The binder covered a surface made of β-strands and neighbouring loops on its target, a DUF424 domain-containing protein from Candidatus Woesearchaeota archaeon. Aliphatic and aromatic side chains lay there alongside a lysine-bearing strand and a stretch rich in acidic residues. All structures and binding outcomes described here were computed, and none was measured experimentally.

Target sequence: MSSLRFKMKLVVKVHSKDGKTLVAVCDKDLLGSVFEEGDRILDLSGDFYDGDEMSEEEAGDLIRNADIVNLVGVNAVKVGVDDDIIDEDAVQTVEGVPYAIGIVIEDE

Starting minibinder (81 residues): RKQIVRAGNRRVEITEEAEGKYLISYVVNGKTVIQFKDEGEMVIPQLVKKKDIAYLIVPKKNSTDWDFYTIDLEKKEVKLQ

Here is the predicted structure of the unmutated complex.
């Protein structure tokens, strides 16, 4: 089984600010791309998504402990849906690319 | 150029007024009800609405930073965390 290459489908970057953790998860093959549909833009260029390659299992561990989860791509979004971090009904698309955000709101 | 970010029946409109300087408008029923500014080139701003509060996350393109806003329509307040 040559699963090592396929296990690294995601790029994950952990951001920390003022005691909050934001985990950005992007499908590896989407990194660096910009998608645009009308007045909606999904811009994966720059540094924000450019993190470490990870398996879906490793990414799942990180997002379950995050305050904010930012997911782009079929594989990234699936991890968030499978972990009940985001609602499947809240997933949006641009040029067929799914994306979603999950926020843990303690006061609400 | 204008970018639209939606959550359900609510949206923000983001207009770059100068390089790296953005005007953000929270729009309800086609009318801007709250405006505020954000600086720094952004990627994939996202909006989440829970009850009467909207949460706007603005990741920064060339850094590890982001802005996190709460938008309270009832109080007409915007707070940056």
């Amino acid at each position: 089984m040559s699963s090592l290459r396929f296990k690294m489908k995601l790029v994950v970057k952990v951001h920390s600010k003022d005691g909050k953790t934001l985990v950005a998860v992007c499908d590896k093959d989407l990194l660096g791309s910009v998608f645009e549909e009308g007045d909606r833009i999904l811009d994966l260029s720059g540094d924000f998504y450019d993190g470490d390659e990870m398996s879906e299992e490793e990414a799942g561990d990180l997002i379950r402990n995050a305050d904010i989860v930012n997911l782009v791509g079929v594989n990234a979004v699936k991890v968030g849906v499978d972990d009940d971090i985001i609602d499947e009904d809240a997933v949006q698309t641009v040029e067929g690319v799914p994306y979603a955000i999950g926020i843990v709101i303690e006061d609400e | 150029r204008k970018q639209i970010v939606r959550a359900g029946n609510r949206r923000v409109e983001i207009t770059e007024e100068a390089e790296g300087k953005y005007l953000i408008s929270y729009v309800v029923n086609g009318k801007t009800v709250i405006q505020f500014k954000d600086e720094g080139e952004m990627v994939i701003p996202q909006l989440v609405k829970k009850k009467d509060i909207a949460y706007l996350i603005v990741p920064k393109k060339n850094s590890t930073d982001w802005d996190f806003y709460t938008i309270d329509l009832e109080k007409k307040e915007v707070k940056l965390q």

In the starting model, the binder's N-terminal segment ran along the acidic stretch, with R1 forming a salt bridge to target E36 and I4 sharing a backbone hydrogen bond with target D39. Binder I57 rested on target I68, I101 and I103, P59 met target F48, and W66 covered target H15, S16, K17 and L22. Each trial introduced mutations into the best design available at that point, termed the reference, and was judged against it. All mutations were in the binder, and target residues are identified as such throughout.

Trial 1 tested M42K, which was predicted to be a much stronger binder than the starting design. The methionine, in a loop, had made no stable contact, whereas the lysine hydrogen-bonded to the backbone of target D43 and S45. An ammonium group suits exposed carbonyl oxygens in an acidic loop, and probably supplied an anchor that methionine could not. The binder also shifted on the surface. E41 came to lie against target D47 and hydrogen-bonded to its backbone despite their like charges, while V43 left target D43 and F48, and R6 lost a backbone hydrogen bond to target Q92. Some of the benefit may therefore have come from the new placement. M42K was carried forward.

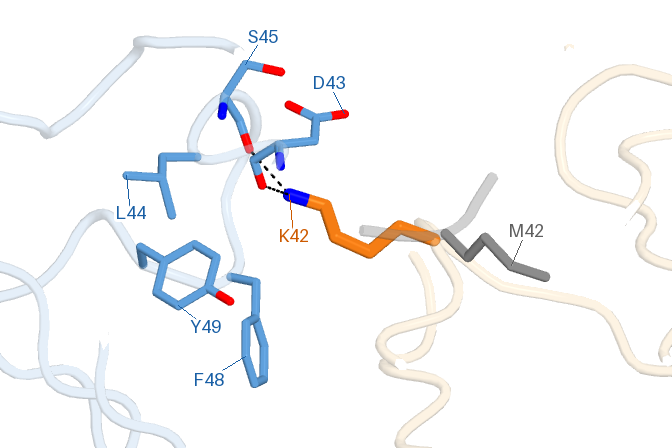
M42K with target D43, L44, S45, F48 and Y49, showing the old side chain in gray, the new one in orange and target residues in blue. These views use one predicted model apiece and draw its polar contacts as dashes; only those that persist from model to model count as bonds in the text.

Trial 2 combined Q3V+R6Q, a pair annotated as affinity-neutral in the prediction. Both positions lay in the first strand. Valine leaned on target I41 as glutamine had, suggesting that this contact did not need an amide. Q6 lacked the salt bridge that R6 made with target D39 in the reference. Elsewhere, K50 gained contact with target D89 and a few contacts lapsed, including that of R1 with target I41. The salt bridge was apparently either minor or compensated, and neither mutation was kept.

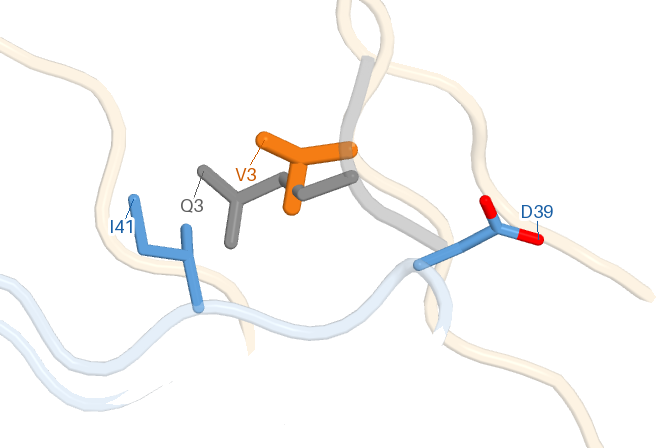
Q3V beside target D39 and I41.

In trial 3, the Q46N variant roughly tied with the reference on modelled affinity. Although one methylene shorter, asparagine in the fifth strand preserved the hydrogen bonds to the backbone of target A90 and I101, as well as the packing against target A100 and I101. It added a hydrogen bond to target Q92 without evident benefit. Either amide seemed able to serve this site, and Q46 was retained.

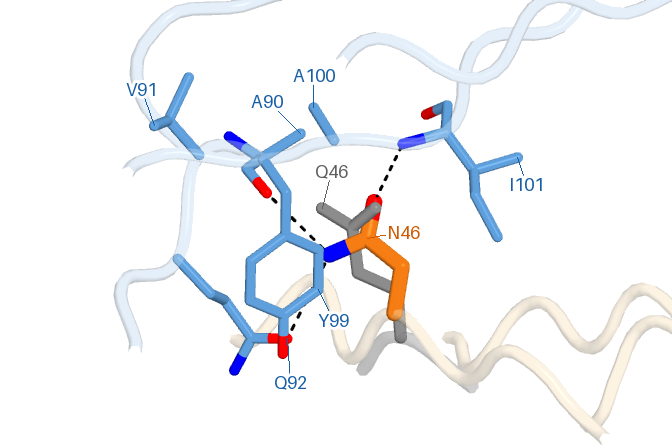
Q46N among target A90, V91, Q92, Y99, A100 and I101.

Introduced in trial 4, Q81N gave a computed affinity that was essentially conserved. The C-terminal glutamine had only grazed target K17, and asparagine made no persistent contact, so there was probably little to lose at this position. The reference was unchanged.

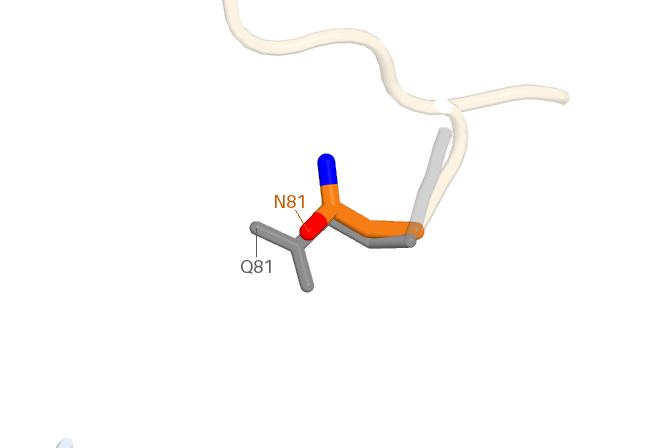
Q81N, with no target residue near enough to be drawn.

In trial 5, predicted affinity for I44L+Y55E fell sharply. I44, in the fifth strand, had packed against target F48, but leucine only brushed that ring and its surroundings. Y55, in the sixth strand, had covered target I101 and I103, whereas glutamate reached only the latter and placed a charge against a nonpolar surface. T64 also lost its hydrogen bonds to target S16. Poorer packing at either mutated site could have been responsible, and the trial did not separate them. Both were discarded.

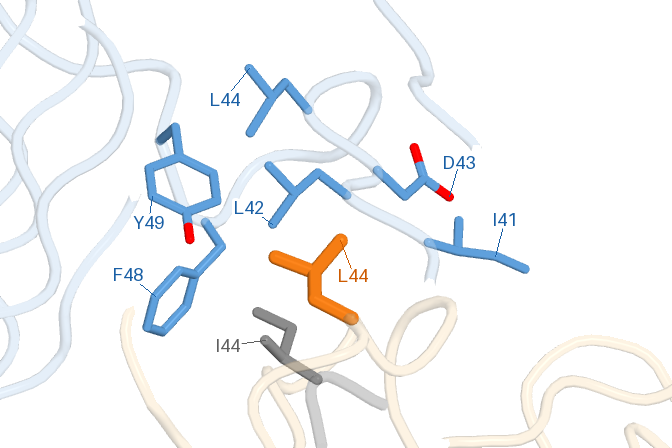
I44L with target I41, L42, D43, L44, F48 and Y49, the old binder superimposed on the new pose.

Trial 6 tested I57K+Q81D, which was modelled as a far weaker binder than the reference. I57, in the sixth strand, had been seated against target L22, N70 and I101, while Q81 had been peripheral. The variant could not be placed reliably on the target, so its contacts were unknown. Forcing a charged lysine into a largely nonpolar site was a plausible cause, although a contribution from Q81D could not be excluded. The pair was not adopted.

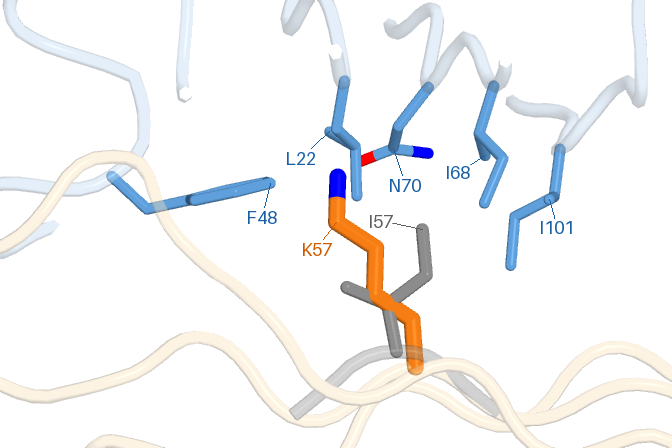
I57K overlaid on the earlier design's pose, with target L22, F48, I68, N70 and I101.

For I44F, in trial 7, the computed annotation was strongly affinity-reducing. Phenylalanine kept the contact that isoleucine had made with target F48 and also reached target L42 and Y49. Nearby, however, E41 lost its packing against target D47 and its hydrogen bond to the backbone of target F48. The bulkier ring may have unseated the adjoining loop. Together with the leucine-containing variant, this suggested that shape mattered more at position 44 than hydrophobicity alone. Isoleucine was retained.

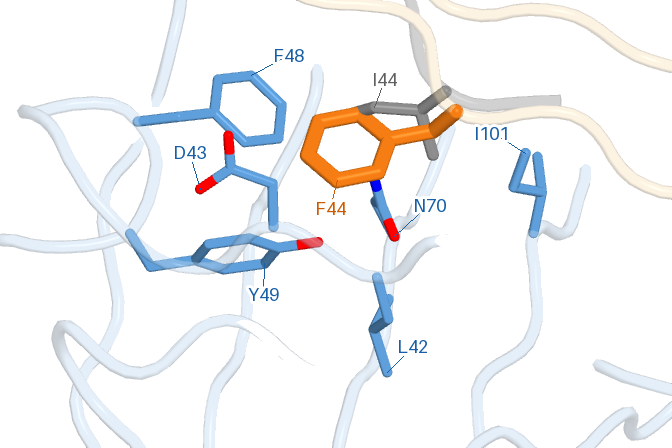
I44F with target L42, D43, F48, Y49, N70 and I101.

In trial 8, the I57A variant lost to the reference by a wide margin on predicted affinity. No dependable binding arrangement emerged. A methyl group presumably could not fill the space that isoleucine had occupied against target L22, N70 and I101. Because this mutation stood alone and introduced no charge, it pointed to a need for nonpolar bulk at position 57, consistent with the earlier lysine variant. I57 stayed in place.

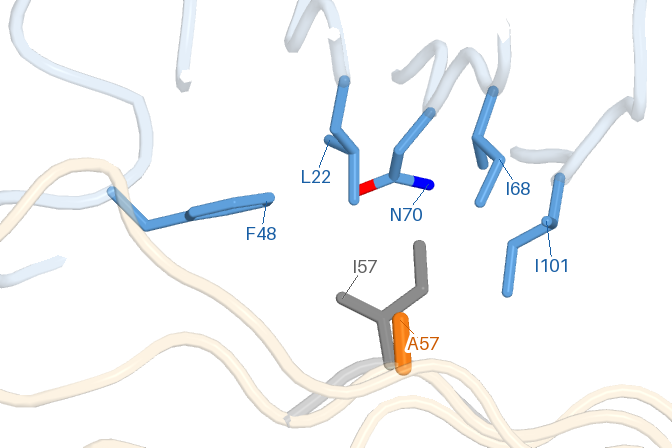
I57A overlaid on the earlier design's pose, with target L22, F48, I68, N70 and I101.

When V28L was introduced in trial 9, modelled affinity was about the same. Neither valine nor leucine at this third-strand position engaged the target steadily, and the conservative exchange was not carried forward.

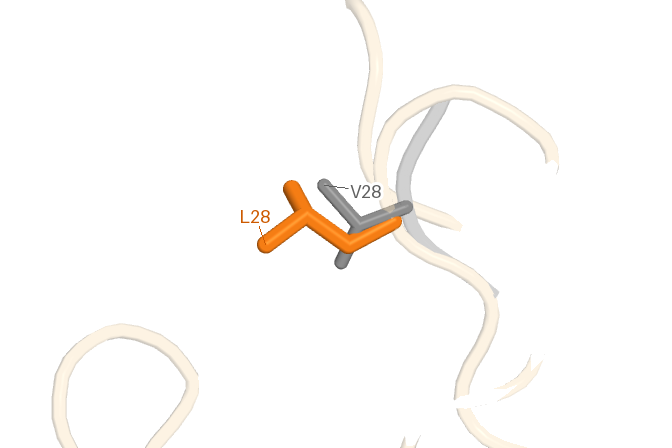
V28L, with no target residue within drawing distance.

In trial 10, predicted affinity for R1K+W66F went up. The N-terminal lysine maintained the salt bridge with target E36 but lacked arginine's packing against target I41. In the seventh strand, phenylalanine kept tryptophan's contacts with target H15, K17 and L22, and exchanged those with target K20 and T21 for target S16 and I68. The backbone hydrogen bond to target K17 was lost, as was part of the interaction between T64 and target S16, while target F48 gained contact with I57 and lost packing with E41. The smaller ring may have settled more closely against the nonpolar part of the sheet, but neither mutation was tested alone. Both joined M42K in the new reference.

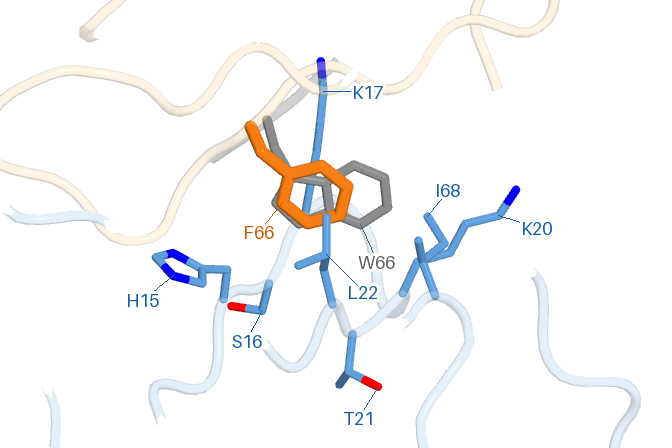
W66F with target H15, S16, K17, K20, T21, L22 and I68.

Trial 11 examined V27I+Q81N, which was expected to bind about as well as the updated reference. Position 27, in the third strand, had no lasting target contact with either side chain, and both amides at position 81 merely skimmed target K20. K1 picked up packing against target I41, to no apparent advantage. Neither mutation was kept.

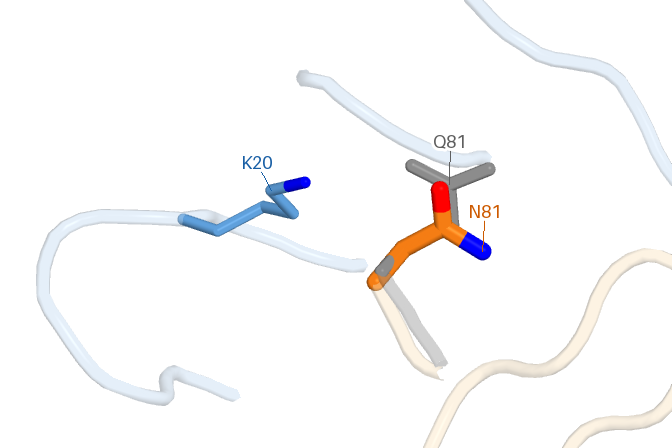
Q81N near target K20.

In trial 12, E19P+S63T was classed as affinity-neutral by the prediction. Both sites were in loops. Position 19 made no steady contact before or after, and the marginal contact of S63 with target H15 was absent with threonine. These positions appeared to contribute little directly, and the reference stood.

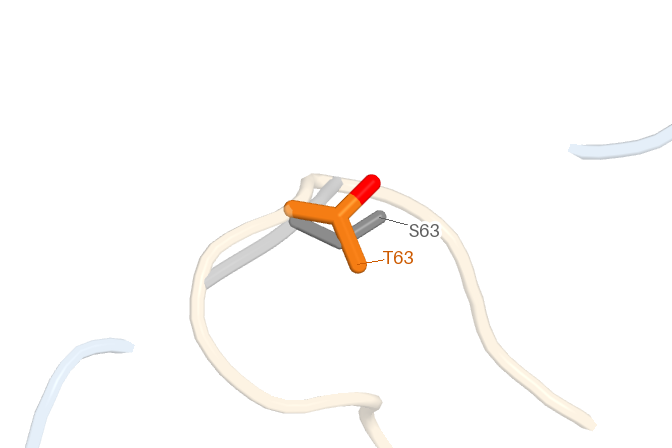
S63T, with no target residue close enough to appear.

In trial 13, the T64L+F68Y variant lost heavily to the reference on computed affinity. Loop residue T64 had rested against target H15 while sharing a backbone hydrogen bond with target S16, and F68, in the seventh strand, had lain on target I68 and I103. The variant's placement was too uncertain for its contacts to be read. Leucine may have fitted poorly at the target strand, or the tyrosine hydroxyl may have been unwelcome beside the isoleucines. The pair was discarded.

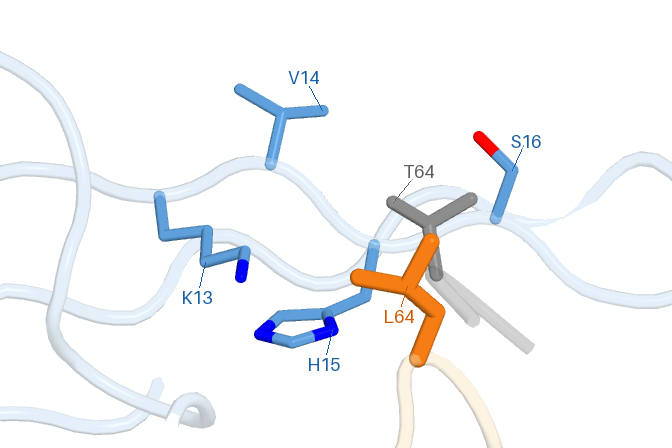
T64L with target K13, V14, H15 and S16.

Introduced together in trial 14, R6E+V48D left predicted affinity largely intact. Reversing the charge at position 6 removed the salt bridge with target D39, and aspartate at position 48, in the fifth strand, made only the same glancing contact with target A90 as valine. As in trial 2, the R6 salt bridge seemed dispensable, perhaps because water competes effectively with exposed ion pairs. The mutations were not retained.

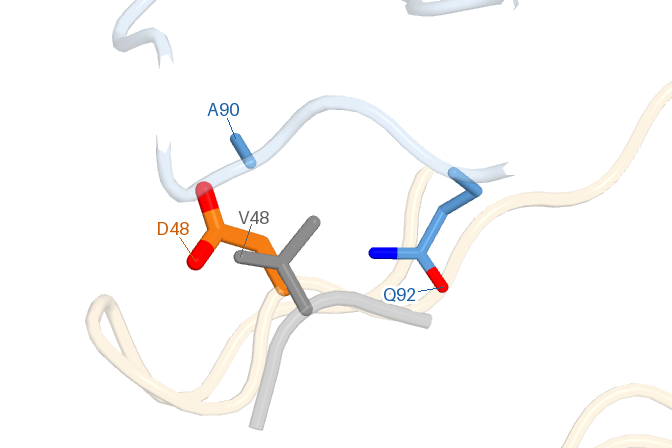
V48D near target A90 and Q92.

In trial 15, predicted affinity for V5L+P45A stayed about level. Position 5, in the first strand, formed no stable contact in either design. In the fifth strand, alanine approached target Y99 and I101 as loosely as proline had, and neighbouring I44 gained contact with target Y49. The proline ring did not appear essential, but the reference was left as it was.

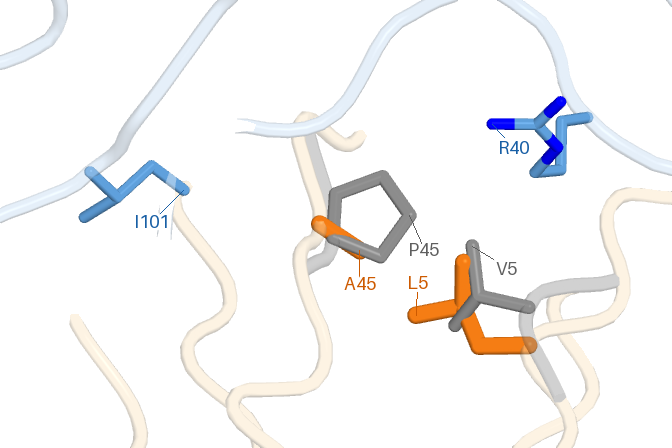
P45A and V5L with target R40 and I101.

Trial 16 tested K2N+S63N, modelled as roughly the equal of the reference in binding. In the first strand, K2 had lightly touched target D39, and asparagine was similarly tenuous against target D39 and I41. Loop position 63 remained at the fringe of target H15. With no firm interaction made or broken, there was little to distinguish the designs, and neither mutation was adopted.

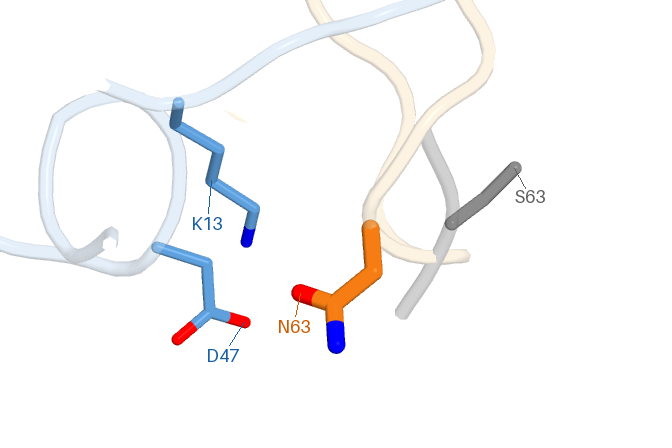
S63N with target K13 and D47.

For T64V, in trial 17, the predicted effect was strongly affinity-reducing. Valine preserved the backbone hydrogen bond with target S16 but lost threonine's packing against target H15, and the salt bridge between K50 and target D89 disappeared elsewhere. The two side chains are nearly the same shape, with a methyl in place of a hydroxyl. That hydroxyl may have helped to set the loop's conformation, which would also fit trial 13, although the contacts did not establish such a role. T64 was retained.

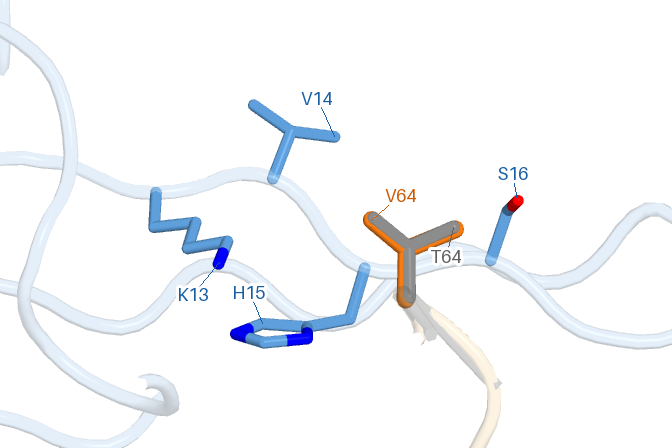
T64V with target K13, V14, H15 and S16.

The best design overall was that of trial 10, carrying R1K+M42K+W66F. It was predicted to bind far better than the starting design, and its interface was modelled with confidence.

Final sequence: KKQIVRAGNRRVEITEEAEGKYLISYVVNGKTVIQFKDEGEKVIPQLVKKKDIAYLIVPKKNSTDFDFYTIDLEKKEVKLQ

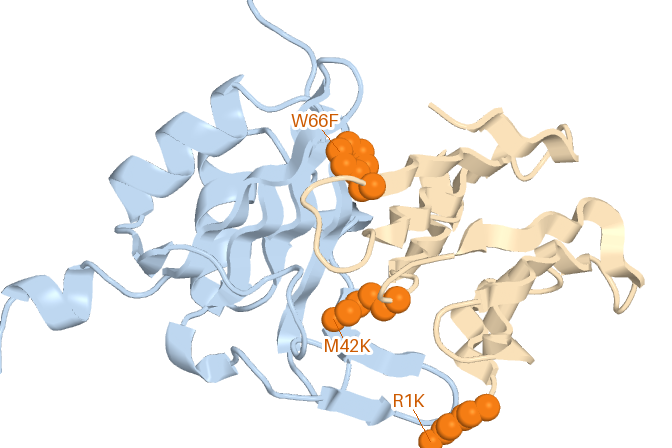
The whole final complex, with the target in pale blue, the binder in pale orange and the side chains changed by R1K+M42K+W66F as orange spheres.

Taken together, the predictions favored a closely fitted nonpolar core bordered by polar contacts to the target's backbone. The core called for isoleucine at binder position 57, against target L22, F48, N70 and I101, and at position 44, against target F48. Aromatic residues completed it: Y55 and F68 covered the target's isoleucines, and phenylalanine at 66 was preferred in combination with K1, although these positions were changed only in pairs. At the border, the predictions favored lysine at 42 for the backbone of target D43 and S45, and threonine at 64 beside target H15 and S16. Either glutamine or asparagine served at 46 for the backbone of target A90 and I101. Peripheral positions, including the salt-bridging R6, tolerated the mutations tried without gaining from them. The changes to avoid, on this computed evidence, were a small side chain at 57, a bulky ring at 44 and a nonpolar replacement at 64, and probably also a charge at 55 or 57, where the binder met the target's hydrophobic surface.